The target, a bacterial RidA family protein: MSLKAPLTHPRQHIFSGSSYEEQAGYARAVVVKDQIFVSGTVGIDFKTGKLPESAKEQAEVALNTIESALVKADSGLQDVVRVRVFIPDPEDVASVSSVLKARLGFTRPANTTVCTALAVSGCLVEIEAEALRGSGIPNP

The starting binder, a 68-residue minibinder: QKLSDEEIYRILHRKLKAKYRRLKREGASEDELEEARVYIRTVEYRWADGGKFSPFMTRNLMLFANSR

Predicted complex (target, then binder):
């Protein structure tokens, strides 16, 4: 009778087409079992390279990128359990928060929002998300 | 009988859109409407991204589609 192999939980890496992912050596999301860790995501549309002028529009674009990554992991925005939101200008907090409420308010994720400088010039918001695949199924 | 990915897409997409229209007619909250939109987008994105529906994803989408 042979011993079973050690526990393996292989990683799946998801990429969004951002050149930053290659340059800095990271994935848009990492999936291990049912946990999905979505990298901090700025409001650049990586298909077009466009960066909207307002923090509100940038937040929408960031969430679209996050949503696309989650779907590639057999998940969706309904499974988001935590967000971390990084905003350089305190005057933008209300408008970014309104986007988060509209797009994620139905899930009531854990939230950290802080004001801080961002690494990418022109970016007004960065959103990091964690999801638990399947956690969004409605309770009976 | 195992459904093809195309059959799964058609069923889920039809049911989710019908649920959204019903919720809207019944005056559901914006949160309920956005939730339904998220599930619709999930099905549409999955179809556009190769069109394979895992049993896990299919079951979860169907549970939401068939809920009140």

The site on the target combines a helical face bearing Glu67, Val71 and Lys72, a stretch from Asp74 to Gln78, a loop carrying Phe106 and Thr107, and the tail from Arg133 onward. The binder meets it with its second and third helices and the loop between them. However plausible they look, all structures and binding effects here are computed, not measured.

Each design alters the incumbent, the best binder so far, and is compared with it.

## Design 1: position 67

If I introduce Ser67→Lys, does predicted binding go down? No, it holds steady. Near the binder's end, serine has no stable contact. Lysine reaches the target's Pro138, but binder Leu63 leaves the target's Ile137, perhaps an even trade. Serine stays.

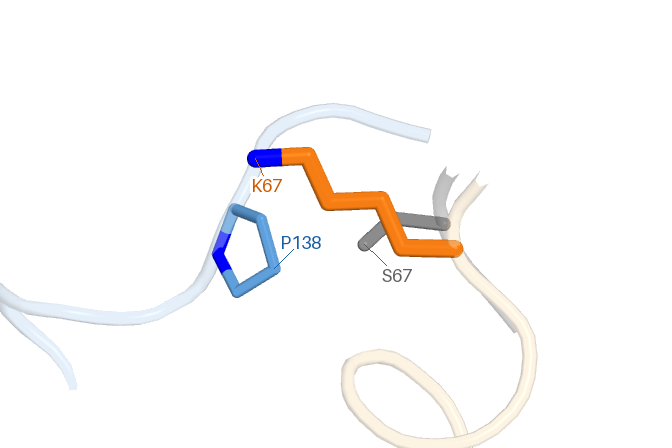
Ser67→Lys beside target Pro138, with the old side chain gray, the new one orange and target residues blue. These views use one predicted model apiece and draw its polar contacts as dashes; the text follows the consensus of the predictions, so the two can differ.

## Design 2: position 57

Would Met57→Tyr make the binder better? Probably not; the prediction is far worse. Methionine, in the third helix, rests against the target's Asp74, and tyrosine adds its neighbor Ser75. A rigid ring may fit this loop less comfortably than a flexible chain. Methionine stays.

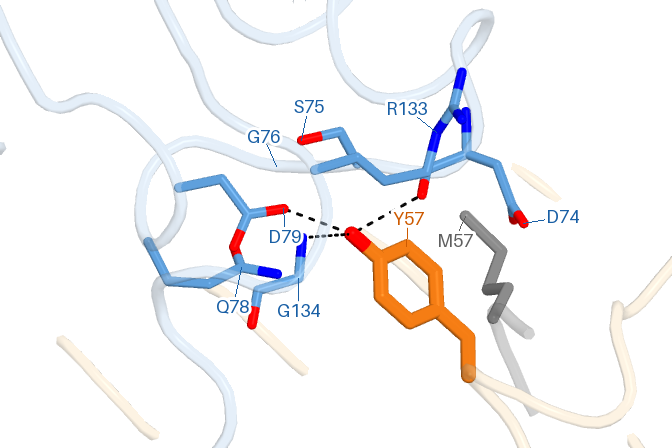
Met57→Tyr near target Asp74, Ser75 and Arg133.

## Design 3: position 35

Is Glu35→Arg predicted to be better, worse or equivalent? Better. In the second helix, glutamate only leans on the target's Phe106. Arginine keeps that contact, reaches Pro138 and hydrogen-bonds to the Gly136 backbone, which seems to outweigh binder Leu63 and Phe64 losing their hold on the target's tail. This becomes the incumbent.

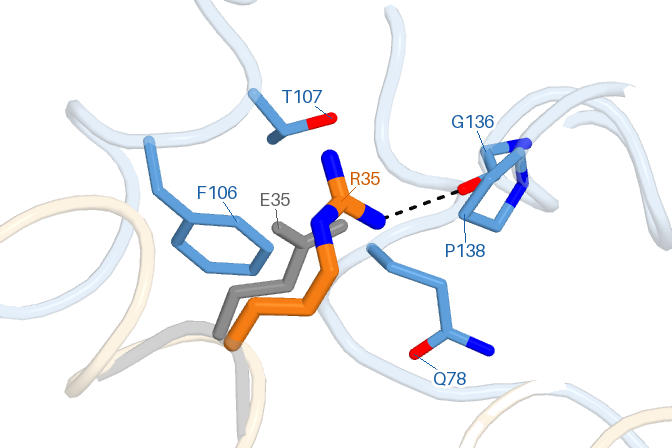
Glu35→Arg among target Phe106, Gly136 and Pro138.

## Design 4: positions 49 and 56

Does Asp49→Asn/Phe56→Gly weaken or strengthen the modelled grip? It weakens it greatly. Before, binder Asp49 lies against the target's Lys72 and binder Phe56 against its Arg133; afterward, no reliable binding arrangement emerges. Losing a complementary charge could hurt, as could putting glycine in a helix, but the effects cannot be separated. Neither change is kept.

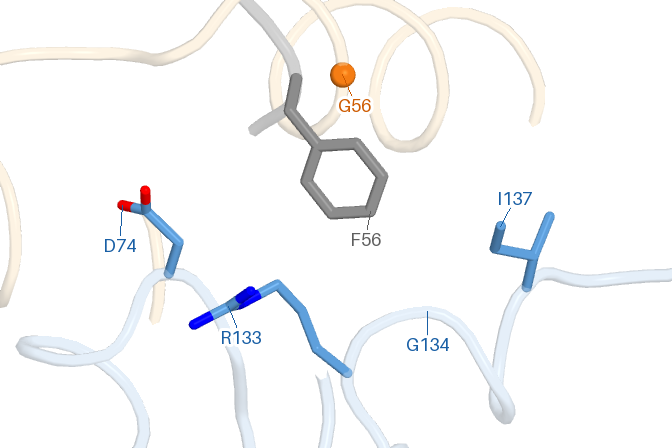
Phe56→Gly near target Asp74, Arg133 and Ile137.

## Design 5: position 67

If I add Ser67→Lys to the present incumbent, does computed binding drop? No, it is about the same. Where serine has no lasting partner, lysine merely grazes the target's Asn139 and Pro140, and binder Tyr45 loses the target's Ser68. The incumbent stands.

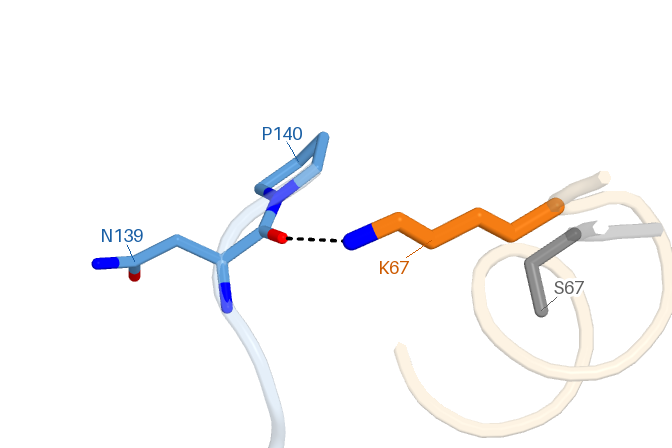
Ser67→Lys beside target Asn139 and Pro140.

## Design 6: position 39

Would Tyr39→Arg improve the binder? Probably not; it looks far worse. Tyrosine, in the second helix, lies against the target's Gln78, whereas the arginine variant cannot be placed with confidence. A positive charge one turn from binder Arg35 might disturb that residue, though no contacts are available to check. Tyrosine stays.

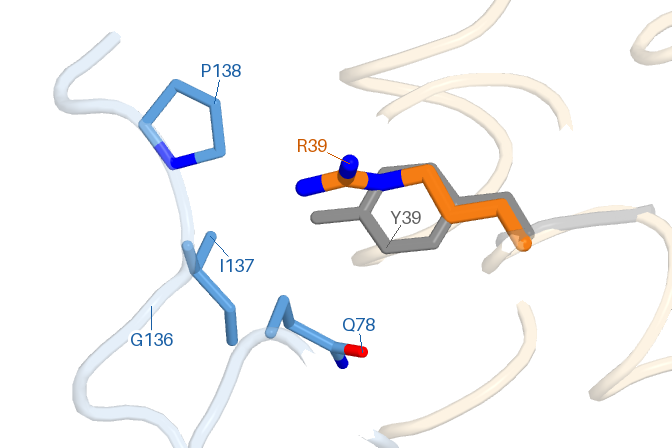
Tyr39→Arg, overlaid on the incumbent's pose, near target Gln78, Gly136 and Pro138.

## Design 7: position 35

How does Arg35→Ser rate: better, worse or equivalent? Worse, by prediction. Serine still touches the target's Phe106 but gives up Pro138 and the Gly136 hydrogen bond. Binder Tyr39 takes over that bond and binder Asp49 gains a salt bridge to the target's Lys72, apparently without replacing what arginine's reach provides. Arginine stays.

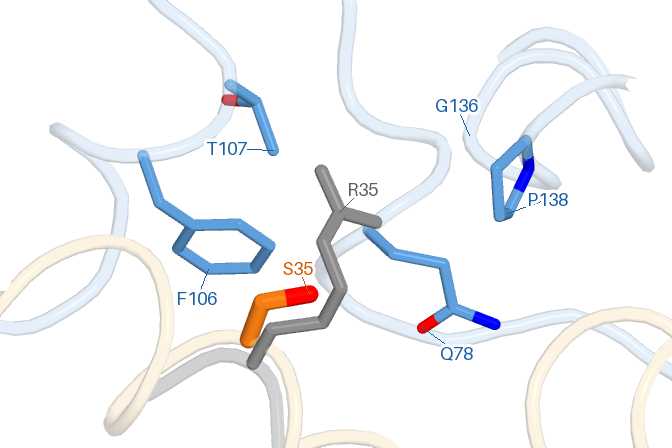
Arg35→Ser facing target Phe106, Gly136 and Pro138.

## Design 8: position 45

Could you tell me whether Tyr45→Leu loosens or tightens the predicted grip? It tightens it. Tyrosine spans the target's Glu67, Ser68 and Val71; leucine covers only Glu67 and Val71. Elsewhere, binder Arg35 bonds to the target's Phe106 backbone, binder Asp49 pairs with its Lys72 and binder Phe64 regains its Pro138, although binder Arg46 loses a bond to its Val71 backbone. The smaller hydrophobic side chain may let the helix seat better. Leucine is carried forward.

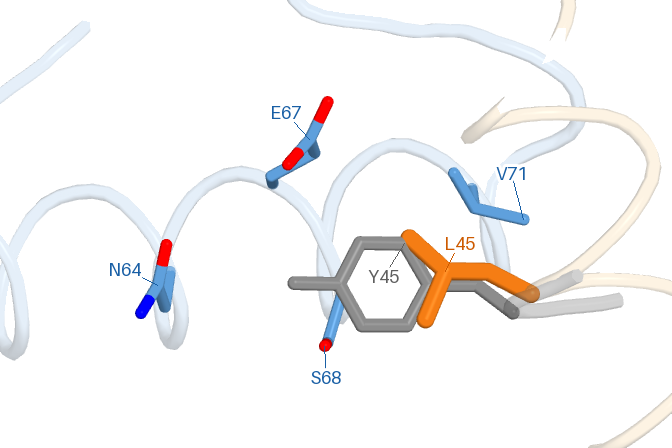
Tyr45→Leu against target Glu67, Ser68 and Val71.

## Design 9: position 67

With Leu45 in place, does Ser67→Lys lower expected binding? No, it holds level. Lysine only brushes the target's Pro140, while binder Arg46 gains a hydrogen bond to the target's backbone and binder Arg35 loses one. Position 67 seems too peripheral to matter much, and serine remains.

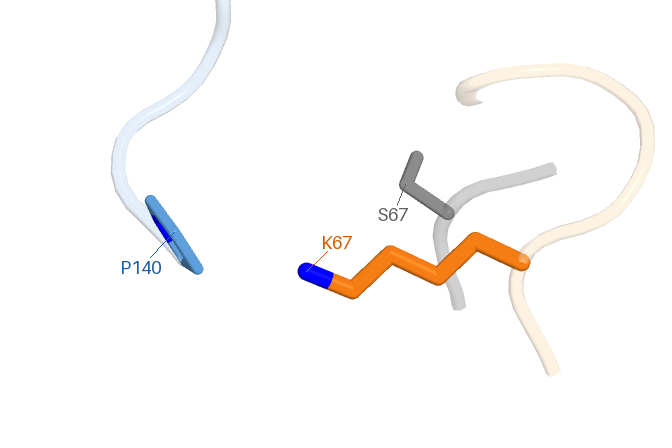
Ser67→Lys next to target Pro140.

## Design 10: positions 39 and 56

Would Tyr39→Thr/Phe56→Ile make a better binder? Probably, yes. Threonine hardly reaches the target's Gln78, where tyrosine rested, and isoleucine takes over phenylalanine's contact with its Arg133. Gln78 now meets binder Val38 and hydrogen-bonds with binder Thr42, which leaves the target's Val71. Binder Arg35 adds a bond to the target's Thr107. Shedding bulk may allow this closer fit, but neither change can be credited alone. Both enter the incumbent.

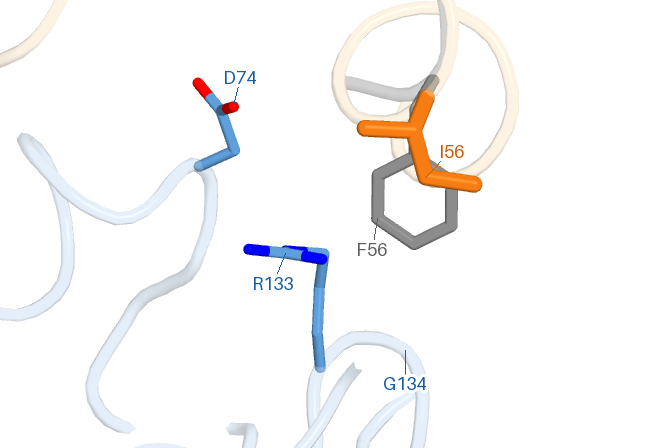
Phe56→Ile near target Asp74, Arg133 and Gly134.

## Design 11: position 39

Does Thr39→Glu come out better, worse or equivalent in the model? Worse. Glutamate loses even threonine's light touch on the target's Gln78. Despite a new salt bridge from binder Arg46 to the target's Asp74, binder Arg35 lets go of Pro138 and its bonds to Phe106 and Thr107. The nearby negative charge may draw arginine away from those target partners. Threonine stays.

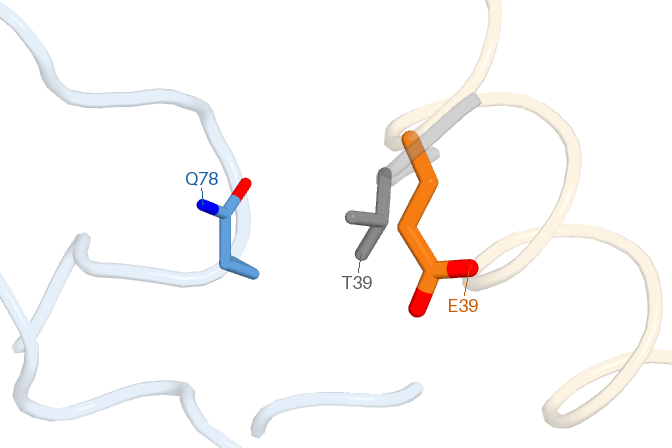
Thr39→Glu beside target Gln78.

## Design 12: position 64

Is Phe64→Tyr expected to weaken or strengthen the grip? Neither; it is essentially unchanged. Either ring, in the third helix, lies on the target's Pro138, and the added hydroxyl finds no evident partner. Phenylalanine is retained.

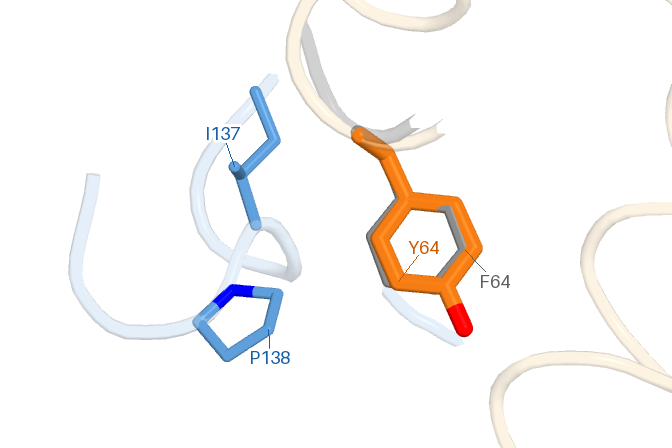
Phe64→Tyr by target Ile137 and Pro138.

## Design 13: positions 31 and 45

If I introduce Asp31→Tyr/Leu45→Phe, does predicted binding fall? Yes, sharply. Both rings inherit the old target contacts: Phe106 for position 31, Glu67 and Val71 for position 45. Yet binder Arg35 loses its bonds to the target's Phe106 and Thr107, and binder Arg41 no longer nestles against its Glu67. Extra bulk may displace the helix, with either ring or both responsible. The incumbent stands.

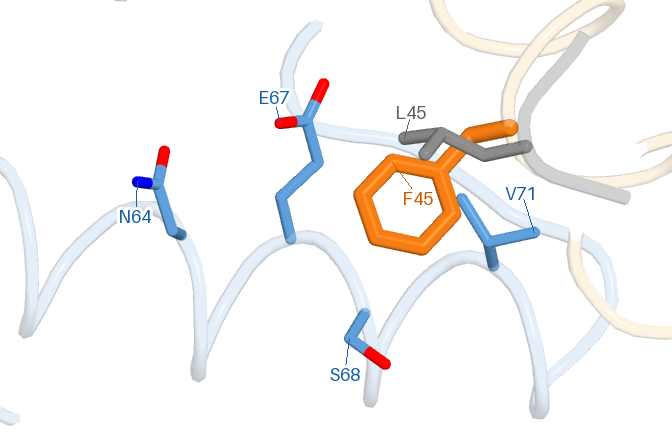
Leu45→Phe against target Glu67, Ser68 and Val71.

## Design 14: position 38

Would Val38→Ile help the binder? Probably not; it looks worse. Valine fits between the target's Gln78 and Phe106, while isoleucine holds only Phe106. Binder Arg35 also loses its bonds to the target's Phe106 and Thr107, suggesting that this spot lacks room for another carbon. Valine stays.

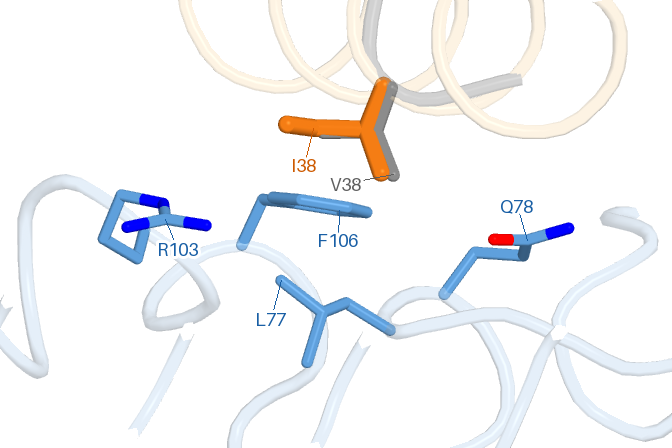
Val38→Ile among target Leu77, Gln78 and Phe106.

## Design 15: position 60

What is the forecast for Asn60→Gln: better, worse or equivalent? Worse. Asparagine touches the target's Ile137, and the longer glutamine also reaches its Arg133. It may crowd its neighbors, since binder Ile56 and Leu63 lose those same partners; binder Val38 also leaves the target's Gln78. Asparagine stays.

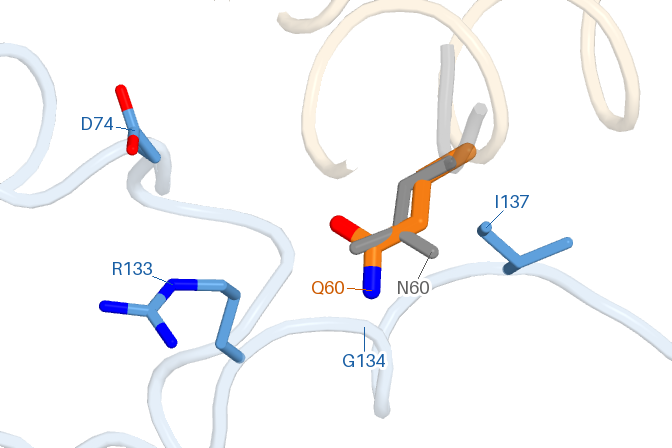
Asn60→Gln near target Arg133 and Ile137.

## Design 16: position 35

Does Arg35→Lys weaken or strengthen the computed hold? It weakens it. Lysine keeps the positive charge, the contact with the target's Phe106 and the Gly136 bond, but loses Pro138 and the bonds to Thr107 and the Phe106 backbone. Charge alone seems insufficient: arginine's broad guanidinium group can serve several partners at once. Arginine stays.

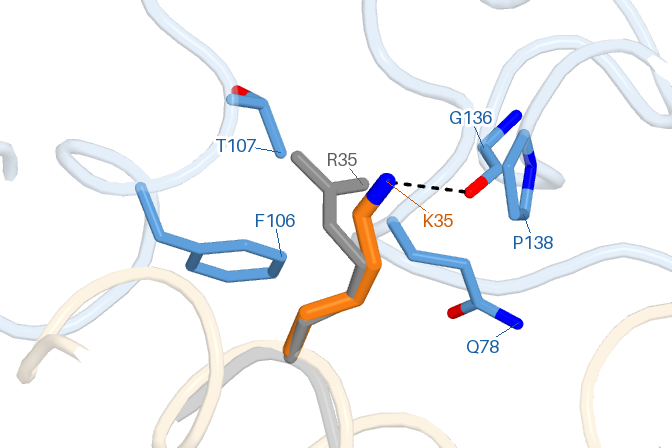
Arg35→Lys among target Phe106, Thr107, Gly136 and Pro138.

## Design 17: position 63

If I try Leu63→Met, does modelled binding go down? No, it holds steady. Both hydrophobic side chains rest on the target's Ile137, so this third-helix position appears to accept either shape. Leucine is kept.

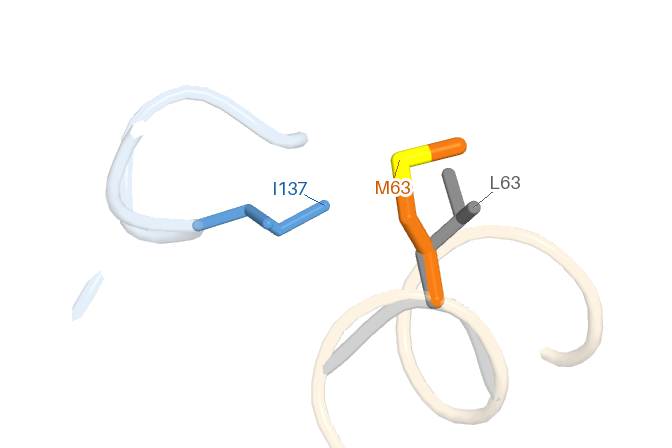
Leu63→Met against target Ile137.

## Design 18: positions 31 and 35

Would Asp31→Ala/Arg35→Tyr make the binder better? Probably not; the prediction is far worse. Alanine, like aspartate, touches the target's Phe106. Tyrosine spreads over the target's Gln78, Phe106, Gly136 and Pro138 and bonds to the Gly136 and Ile137 backbone, but lacks arginine's bonds to Phe106 and Thr107. That loss may matter, though these contacts do not explain so large a fall, and alanine may share the blame. Neither change is kept.

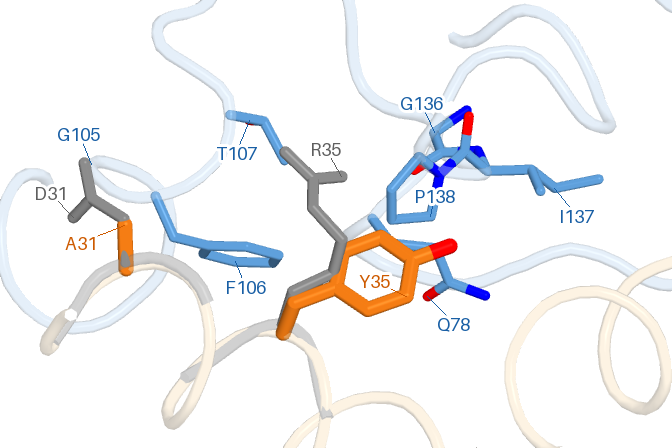
Asp31→Ala/Arg35→Tyr near target Gln78, Phe106, Gly136 and Pro138.

## What does this target want?

The best binder overall is design 10, which carries Glu35→Arg/Tyr39→Thr/Tyr45→Leu/Phe56→Ile. It is predicted to bind far better than the start, with a confidently modelled interface.

Its sequence: QKLSDEEIYRILHRKLKAKYRRLKREGASEDELERARVTIRTVELRWADGGKFSPIMTRNLMLFANSR

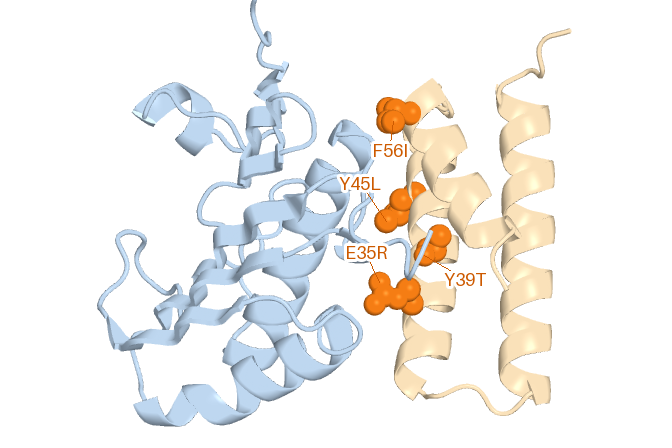
The final complex, with the target pale blue, the binder pale orange and side chains that differ from the start as orange spheres.

The predictions favor arginine at binder position 35, linking the target's Phe106 and Thr107 to its Gly136 and Pro138. Along the same helix they favor compact side chains: valine at 38, leucine at 45 against the target's Glu67 and Val71, and threonine at 39, whose gain comes jointly with isoleucine at 56.

Polar support comes from binder Arg41, Thr42, Asp49 and Ser54, paired respectively with the target's Glu67, Gln78, Lys72 and Asp74, though none is tested alone. In the third helix, flexible methionine at 57 and short asparagine at 60 are preferred. Position 63 accepts leucine or methionine, 64 either phenylalanine or tyrosine, and 67 gains nothing from lysine.

The predictions argue against either charge at 39, a ring at 57, extra length at 38 or 60, and trading away Arg35. A side chain that touches more of this target is often no gain, especially when its neighbors lose their own contacts.